# A nanobody against a dioxygenase ferredoxin

An exposed β-strand presents a binder with two demands at once. Its backbone offers hydrogen bonds that require close, well-aligned partners, while the side chains around it each need suitable company. On the ferredoxin subunit of the bifunctional 3-phenylpropionate/cinnamic acid dioxygenase from Actinomycetes, those side chains include both nonpolar and charged groups, so a binder must cover the former without stranding the latter away from water.

Target sequence: MIPVCRLDDLPAGESVRIDTTPPIAVFNADGELYAIDDTCTHQDASLSEGWLEGCLVECPLHAASFDLRTGRPTCLPARRAVRTHRVTVDDGIVHVHVAAEVVAVVASEEEGTAA

Starting nanobody (VHH, 123 residues): ELQLVESGGGLVQAGGSLTVSCAASGFTLSIFTMGWSRQAPGKERELVAAIYSDGSTDYADTVKGRFTISRDNAKNTLYLQMNSLKPEDTAMYYCAATHISSRRMKLSHMLYWGQGTQVTVSG

In silico complex, binder last:
């Protein structure tokens, strides 16, 4: 897990990027914390630099929008989801738990194969 | 295990120059955003300068044009070159680091801190 900052220092409406491989964006959307891969799946834009409204973030280069709760795009032009990562707060510090690399398996397993 | 140790503080005359250093151990400096902050007596701590992993920099308006942040990855060391020093620059100077790489670094983004080095500007 990766320590990000104090919870008090990431107020609602704000987001930060952390230098994981690949980078992760962390959002405080109306008091709820979310983390997704920072790179927009349509083009290599930073989602932490996008427009946050509710639980949706709009890519800064294109009007692609993603649901922070699921990582799924909500409209064209983006068609592929970004990974979501679990966020916890421990002793007032925000932590990101990087999702395991299951890219090929997860994409092919929407039909009920192993996770 | 991650440690930041500042050095190079001291007494300097107004108009003079000083370089402070921050030695990092327990991590590779180049993968972090690094910064300098300062706290003058009776004032709130403020972010003075930041250097990102891509080498770009940000400065507080109060020091822009006078201070230069740099790092030497081979020595795992961060520097702050301070020129044209004023009595108002008198402060404890702190080295800081974070995993955050967002633009427009804030003091609140810094997670790891050194113990500080005193800079006193007289005259």
């Amino acid at each position: 897990m990766i320590p990000v900052c104090r919870l008090d220092d990431l107020p609602a409406g704000e987001s930060v990027r952390i230098d994981t491989t690949p980078p992760i964006a962390v959002f405080n959307a109306d008091g709820e914390l979310y983390a997704i891969d920072d790179t927009c799946t349509h083009q290599d834009a930073s989602l932490s630099e996008g427009w946050l409204e509710g639980c949706l973030v709009e890519c800064p280069l294109h009007a692609a929008s993603f649901d922070l709760r699921t990582g799924r795009p909500t409209c064209l032009p983006a068609r592929r989801a970004v990974r979501t990562h679990r966020v916890t707060v421990d002793d007032g510090i925000v932590h990101v738990h990087v999702a395991a690399e299951v890219v090929a398996v997860v994409a092919s397993e929407e039909e009920g194969t192993a996770a | 295990e991650l440690q930041l140790v500042e050095s190079g503080g001291g007494l300097v005359q107004a108009g003079g120059s000083l370089t402070v250093s921050c030695a990092a151990s327990g991590f590779t400096l180049s993968i972090f955003t690094m910064g300098w902050s300062r706290q003058a007596p009776g004032k709130e701590r403020e972010l003075v300068a930041a250097i990102y992993s891509d080498g770009s920099t940000d400065y507080a308006d109060t020091v822009k044009g006078r201070f230069t942040i740099s790092r030497d990855n081979a020595k795992n060391t961060l520097y702050l070159q301070m020129n044209s020093l004023k009595p108002e620059d008198t402060a404890m100077y702190y080295c800081a680091a974070t995993h955050i790489s967002s633009r427009r670094m804030k003091l609140s983004h810094m997670l790891y801190w050194g113990q500080g080095t005193q800079v006193t500007v007289s005259g």

All structures and binding effects described here were predicted by computation, and none was measured. Residues are numbered sequentially along each chain, without an antibody numbering scheme.

The starting design, which served as the first baseline, engaged the target mainly through CDR3. Binder H99 and S101 made backbone-to-backbone hydrogen bonds with target D19 and R17, respectively, and I100 between them rested on nonpolar strand residues. Binder K106 formed a salt bridge with target E14, and S53 of CDR2 hydrogen-bonded to target D19.

## 1. H109M

Binder H109, in CDR3, lay against target V16. Replacing it with methionine lowered predicted affinity. M109 only grazed target D9, although binder S108 gained a hydrogen bond to D9 and binder L111 reached target V4 and C5. These additions apparently did not make up for removing the ring from V16.

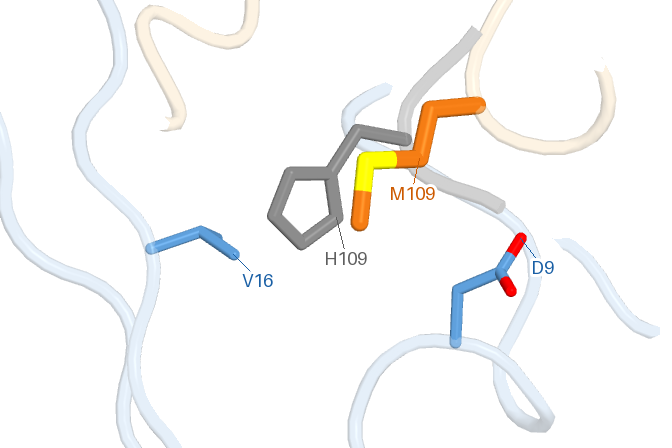
H109M near target D9 and V16, with the old side chain in gray, the new one in orange and target residues in blue. In every panel, a dashed line is a polar contact in that particular model; the description keeps to bonds found in a majority of the models.

## 2. S102R

The small CDR3 residue S102, hydrogen-bonded to the backbone of target R17, was replaced with arginine. The variant ranked far worse and could not be placed reliably on the target. A position so near the target's backbone may have had no room for a long, charged side chain.

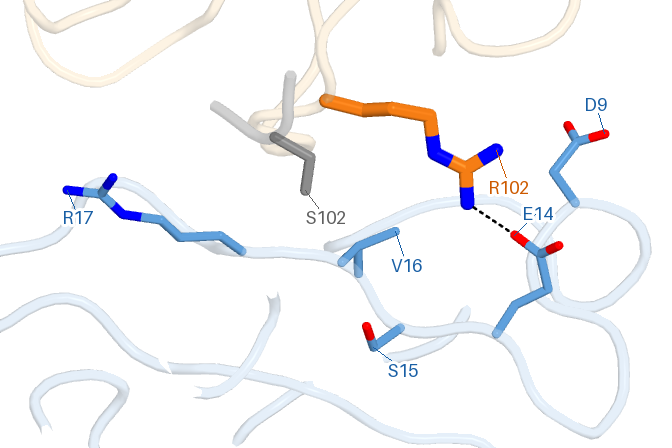
S102R beside target D9, E14, S15, V16 and R17.

## 3. H99F

Besides its backbone bond to target D19, binder H99 leaned on target I2 and P3. With phenylalanine there, predicted affinity was about the same, and histidine stayed. F99 kept those interactions and added target I18, while binder L111 reached target C5. Histidine's ring nitrogens thus seemed dispensable, and the added contacts brought no clear advantage.

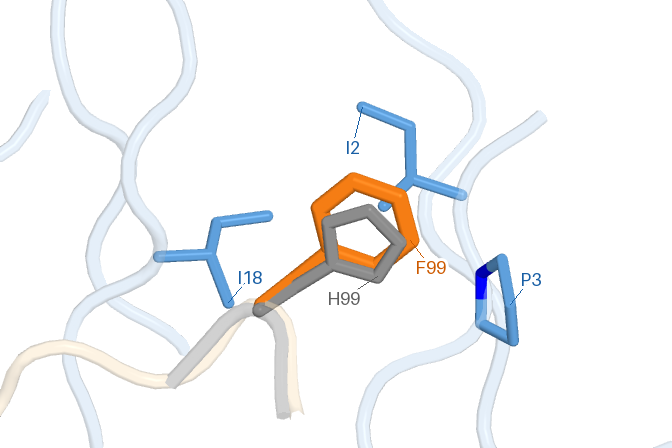
H99F with target I2, P3 and I18.

## 4. I100F

Binder I100 covered the nonpolar patch formed by target V4, C5 and V16. Phenylalanine in its place ranked far worse. No dependable binding arrangement emerged, but a larger, rigid ring could plausibly have pushed the flanking backbone hydrogen bonds out of alignment.

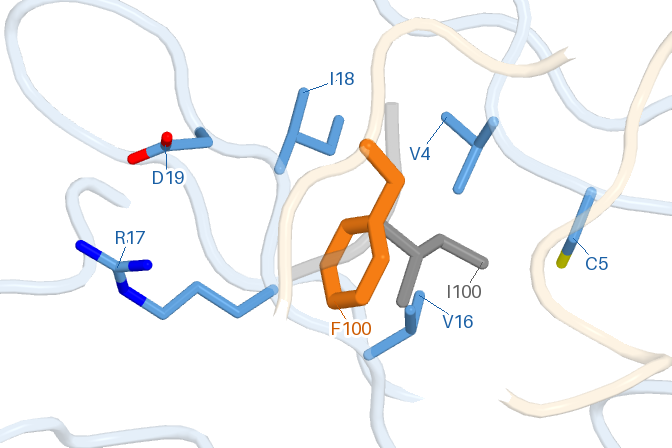
I100F among target V4, C5, V16, R17, I18 and D19.

## 5. I100V

Valine preserved the β-branching of binder I100 while removing one carbon from the side chain facing target V4, C5 and V16. Predicted affinity was far lower, and the complex was too uncertain to interpret. So large a penalty for so small a change suggested that the patch required isoleucine's full reach.

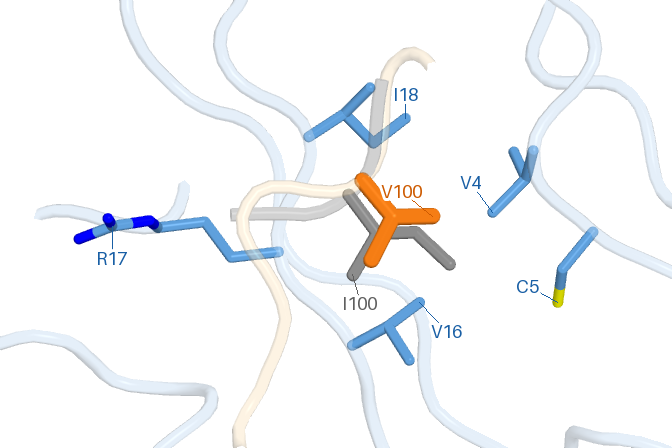
I100V facing target V4, C5, V16, R17 and I18.

## 6. S108D

S108 in CDR3 touched D9, on a target loop. Its replacement with aspartate ranked worse. The model gave no trustworthy contacts, though repulsion between neighbouring carboxylates was a likely cause.

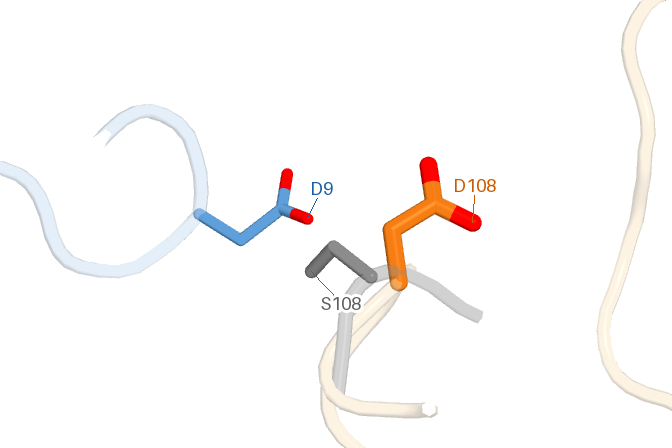
S108D next to target D9.

## 7. Y112V

At the end of CDR3, Y112 only brushed target P3. Exchanging it for valine gave a far lower predicted affinity and left the binder's placement unresolved. That marginal contact did not explain the loss; the tyrosine may instead have supported the shape of CDR3.

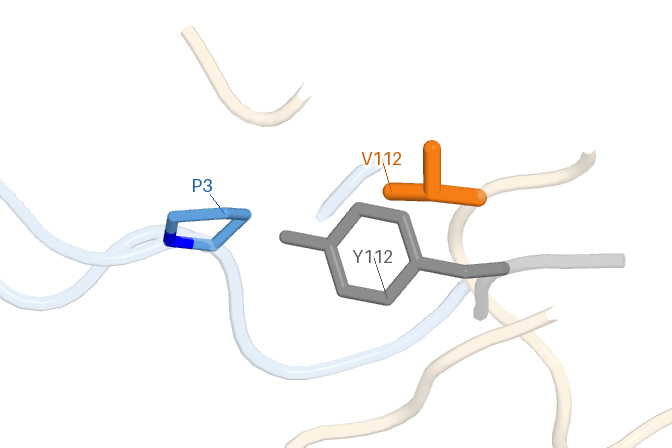
Y112V near target P3.

## 8. H99L

Leucine offered a branched aliphatic group where the ring of binder H99 met target I2 and P3. This design ranked far worse, with no well-defined complex. Since phenylalanine had been tolerated, a flat aromatic shape appeared to matter more here than hydrophobicity alone.

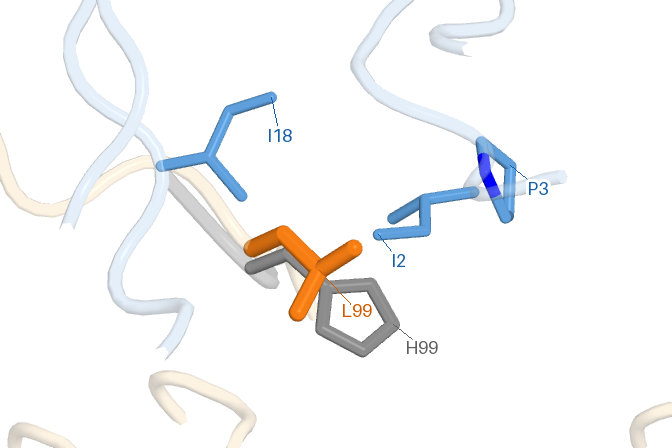
H99L alongside target I2, P3 and I18.

## 9. I100A

Alanine cut binder I100, the partner of target V4, C5 and V16, back to a methyl group. Predicted affinity fell far below that of the baseline. The new contacts could not be established, but alanine presumably left even more of the patch uncovered than valine had.

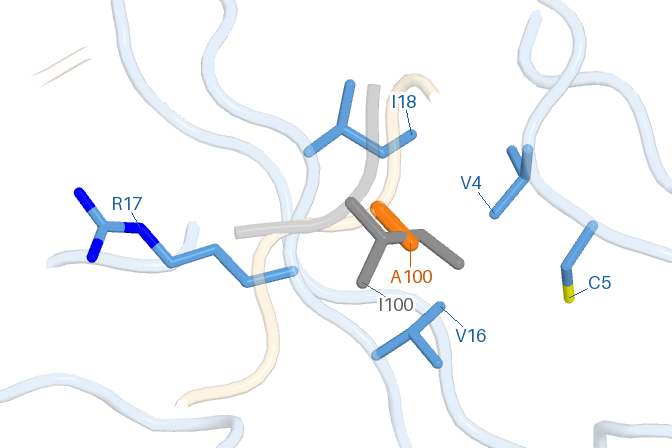
I100A opposite target V4, C5, V16, R17 and I18.

## 10. S101E

Binder S101 paired with the backbone of target R17, made further hydrogen bonds to R17 and D19, and sat against D19. The glutamate variant ranked far worse and yielded no reliable geometry. Although glutamate might in principle pair with R17, it probably crowded this compact network and brought negative charge too near D19.

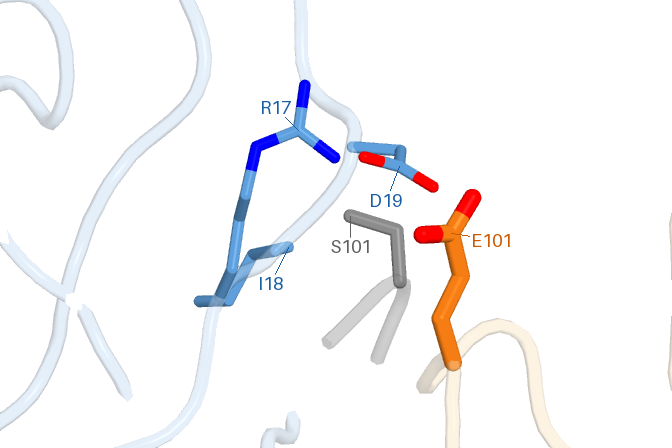
S101E with target R17, I18 and D19.

## 11. I100W

Tryptophan, the largest residue, took the place of binder I100 over target V4, C5 and V16. The result was a much lower predicted affinity, without a credible bound structure. As with phenylalanine, excess bulk probably kept the two backbones from meeting.

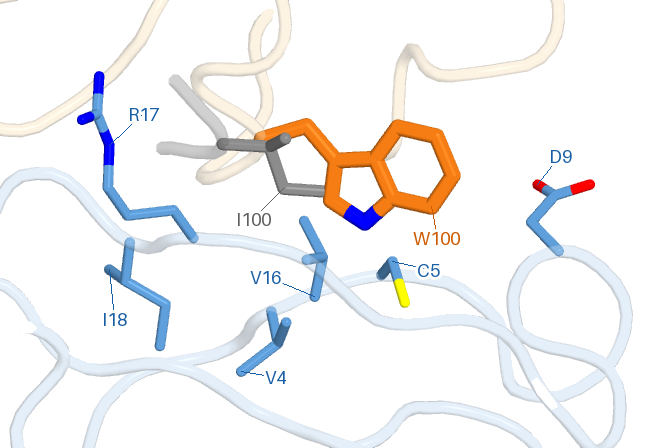
I100W amid target V4, C5, D9, V16, R17 and I18.

## 12. I31S

In CDR1, I31 made only glancing contact with target D19. With serine there, the design ranked better and became the baseline. S31 touched D19 just as lightly, so the contacts did not account for the gain. A small polar group may simply have suited an exposed position near a carboxylate better than a hydrocarbon did.

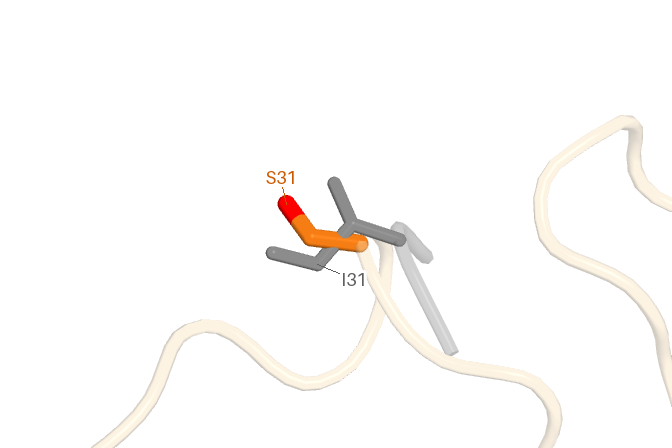
I31S, with no target residue close enough to be drawn.

## 13. I100A

Alanine was tried again at binder position 100, now alongside S31, in a baseline where isoleucine still covered target V4, C5 and V16. It again ranked far worse and had no settled position on the target. The CDR1 replacement evidently had not relieved the dependence on this nonpolar contact.

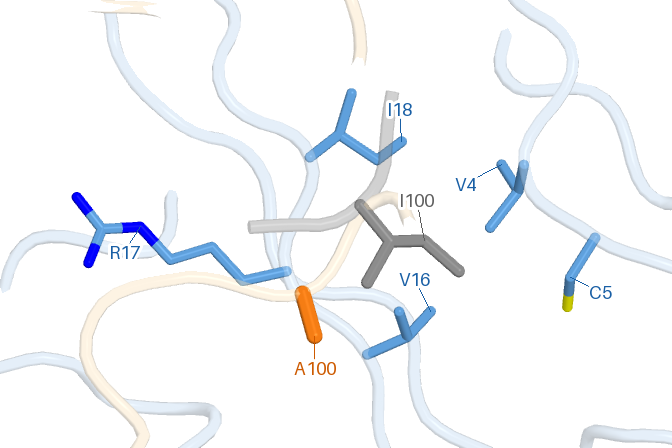
I100A with target V4, C5, V16, R17 and I18.

## 14. S108K

Lysine put a positive charge where binder S108 adjoined target D9. Predicted affinity was essentially unchanged, so serine was retained. K108 kept the D9 contact and formed a salt bridge with target E14. This acidic neighbourhood seemed to accept lysine more readily than aspartate, but the cost of desolvating and ordering a flexible side chain may have cancelled the attraction.

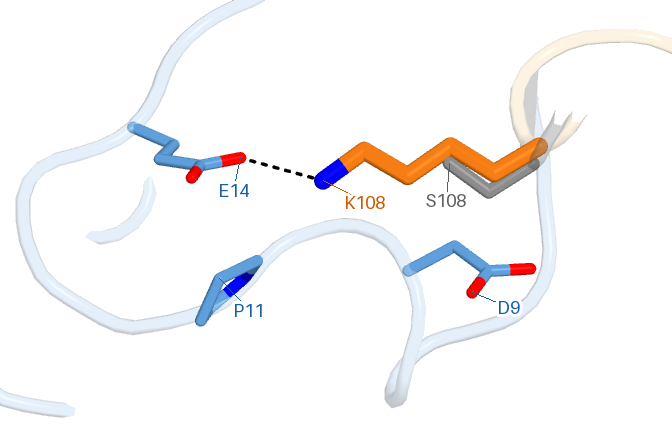
S108K near target D9, P11 and E14.

## 15. L107D

L107 in CDR3 had no persistent contact with the target. Replacing it with aspartate gave higher predicted affinity, and L107D joined I31S in the baseline. D107 likewise found no steady partner, and binder S101 lost its hydrogen bond to target D19 in this model. The contacts therefore left the improvement unexplained; an indirect effect on the loop's conformation or solvation was possible.

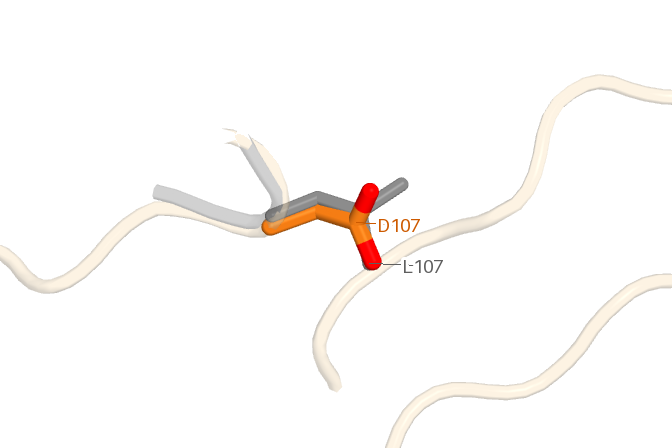
L107D, with no target residue near enough to appear.

## 16. H99Y

In the current baseline, binder H99 rested on target I2, P3 and I18. Tyrosine ranked about level with it and was not carried forward. Y99 retained the contacts with I2 and P3 and the backbone bond to target D19, but lost I18. Together with the phenylalanine and leucine results, this pointed to a need for an aromatic ring, with little preference among those tried.

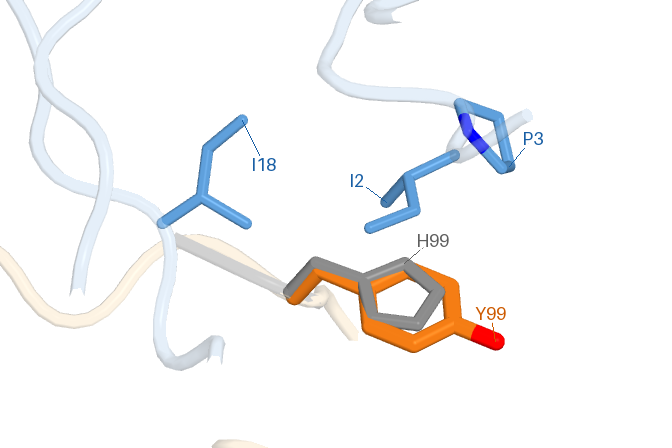
H99Y beside target I2, P3 and I18.

## 17. R103P

R103 in CDR3, which scarcely reached E49 on a target helix, was replaced with proline. The variant ranked better and became the baseline. P103 lay against target V16, extending the binder's coverage of the nonpolar patch. Because proline restricts backbone rotation, it may also have helped hold the preceding residues in their binding conformation.

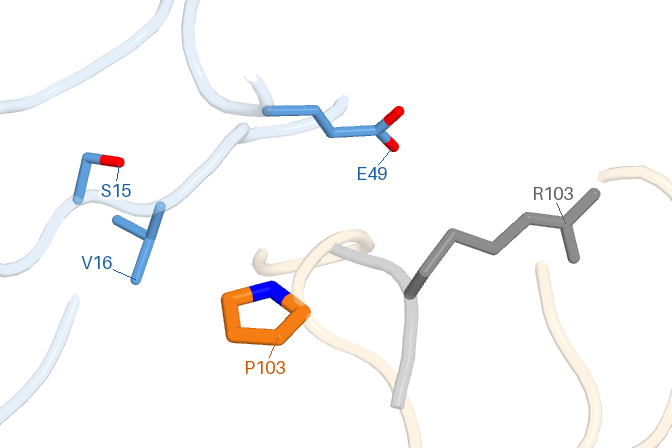
R103P with target S15, V16 and E49.

## 18. S101K

Binder S101 was backbone-paired with target R17 and, in this baseline, made additional hydrogen bonds to both R17 and D19. Lysine gave a far lower predicted affinity, and the mode of binding became uncertain. With long side chains of either charge now heavily penalized, the likeliest reading was that this position depended on serine's small size and its hydroxyl group.

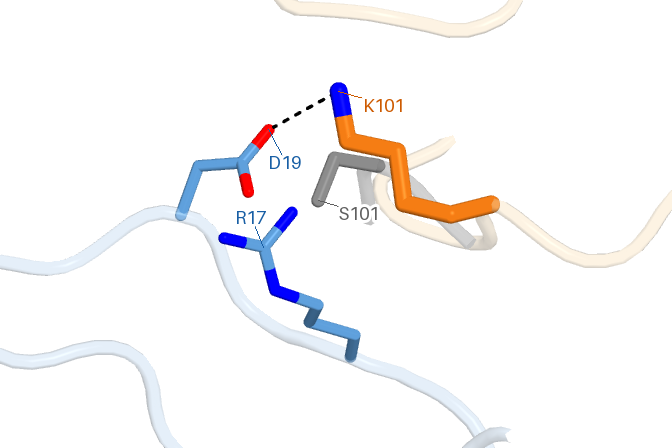
S101K next to target R17 and D19.

## The final design and what the target favored

The best design came from trial 17 and combined I31S/R103P/L107D. It ranked far better than the starting nanobody, and its interface was predicted with confidence.

Final sequence: ELQLVESGGGLVQAGGSLTVSCAASGFTLSSFTMGWSRQAPGKERELVAAIYSDGSTDYADTVKGRFTISRDNAKNTLYLQMNSLKPEDTAMYYCAATHISSPRMKDSHMLYWGQGTQVTVSG

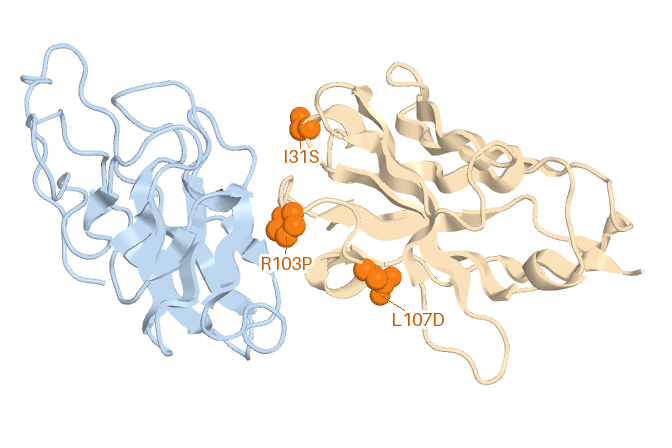
The final complex, with the target in pale blue, the binder in pale orange and the side chains changed by I31S/R103P/L107D as orange spheres.

The predictions favored a binder that laid CDR3 residues 99 to 103 along target V16 to D19, held by backbone hydrogen bonds. Binder position 99 called for an aromatic ring against target I2 and P3, and histidine, phenylalanine and tyrosine all served. Position 100 called for isoleucine on target V4, C5 and V16, since every smaller or larger residue tried ranked far worse. Serine was preferred at 101 and 102. In the final model both paired with the backbone of target R17, with S101 also hydrogen-bonded to target D19 and S102 to target E49. Proline was favored at 103, against target V16.

Around this core, binder S53 bonded to target D19, S108 met target D9, and L111 rested on target P3 and C5. The predictions also favored keeping binder H109 and Y112, and using serine at 31 and aspartate at 107 in place of hydrophobic residues that made little contact with the target. They argued against leucine at 99, long charged side chains at 101 or 102, and a negative charge at 108. An added contact or salt bridge did not by itself ensure higher predicted affinity.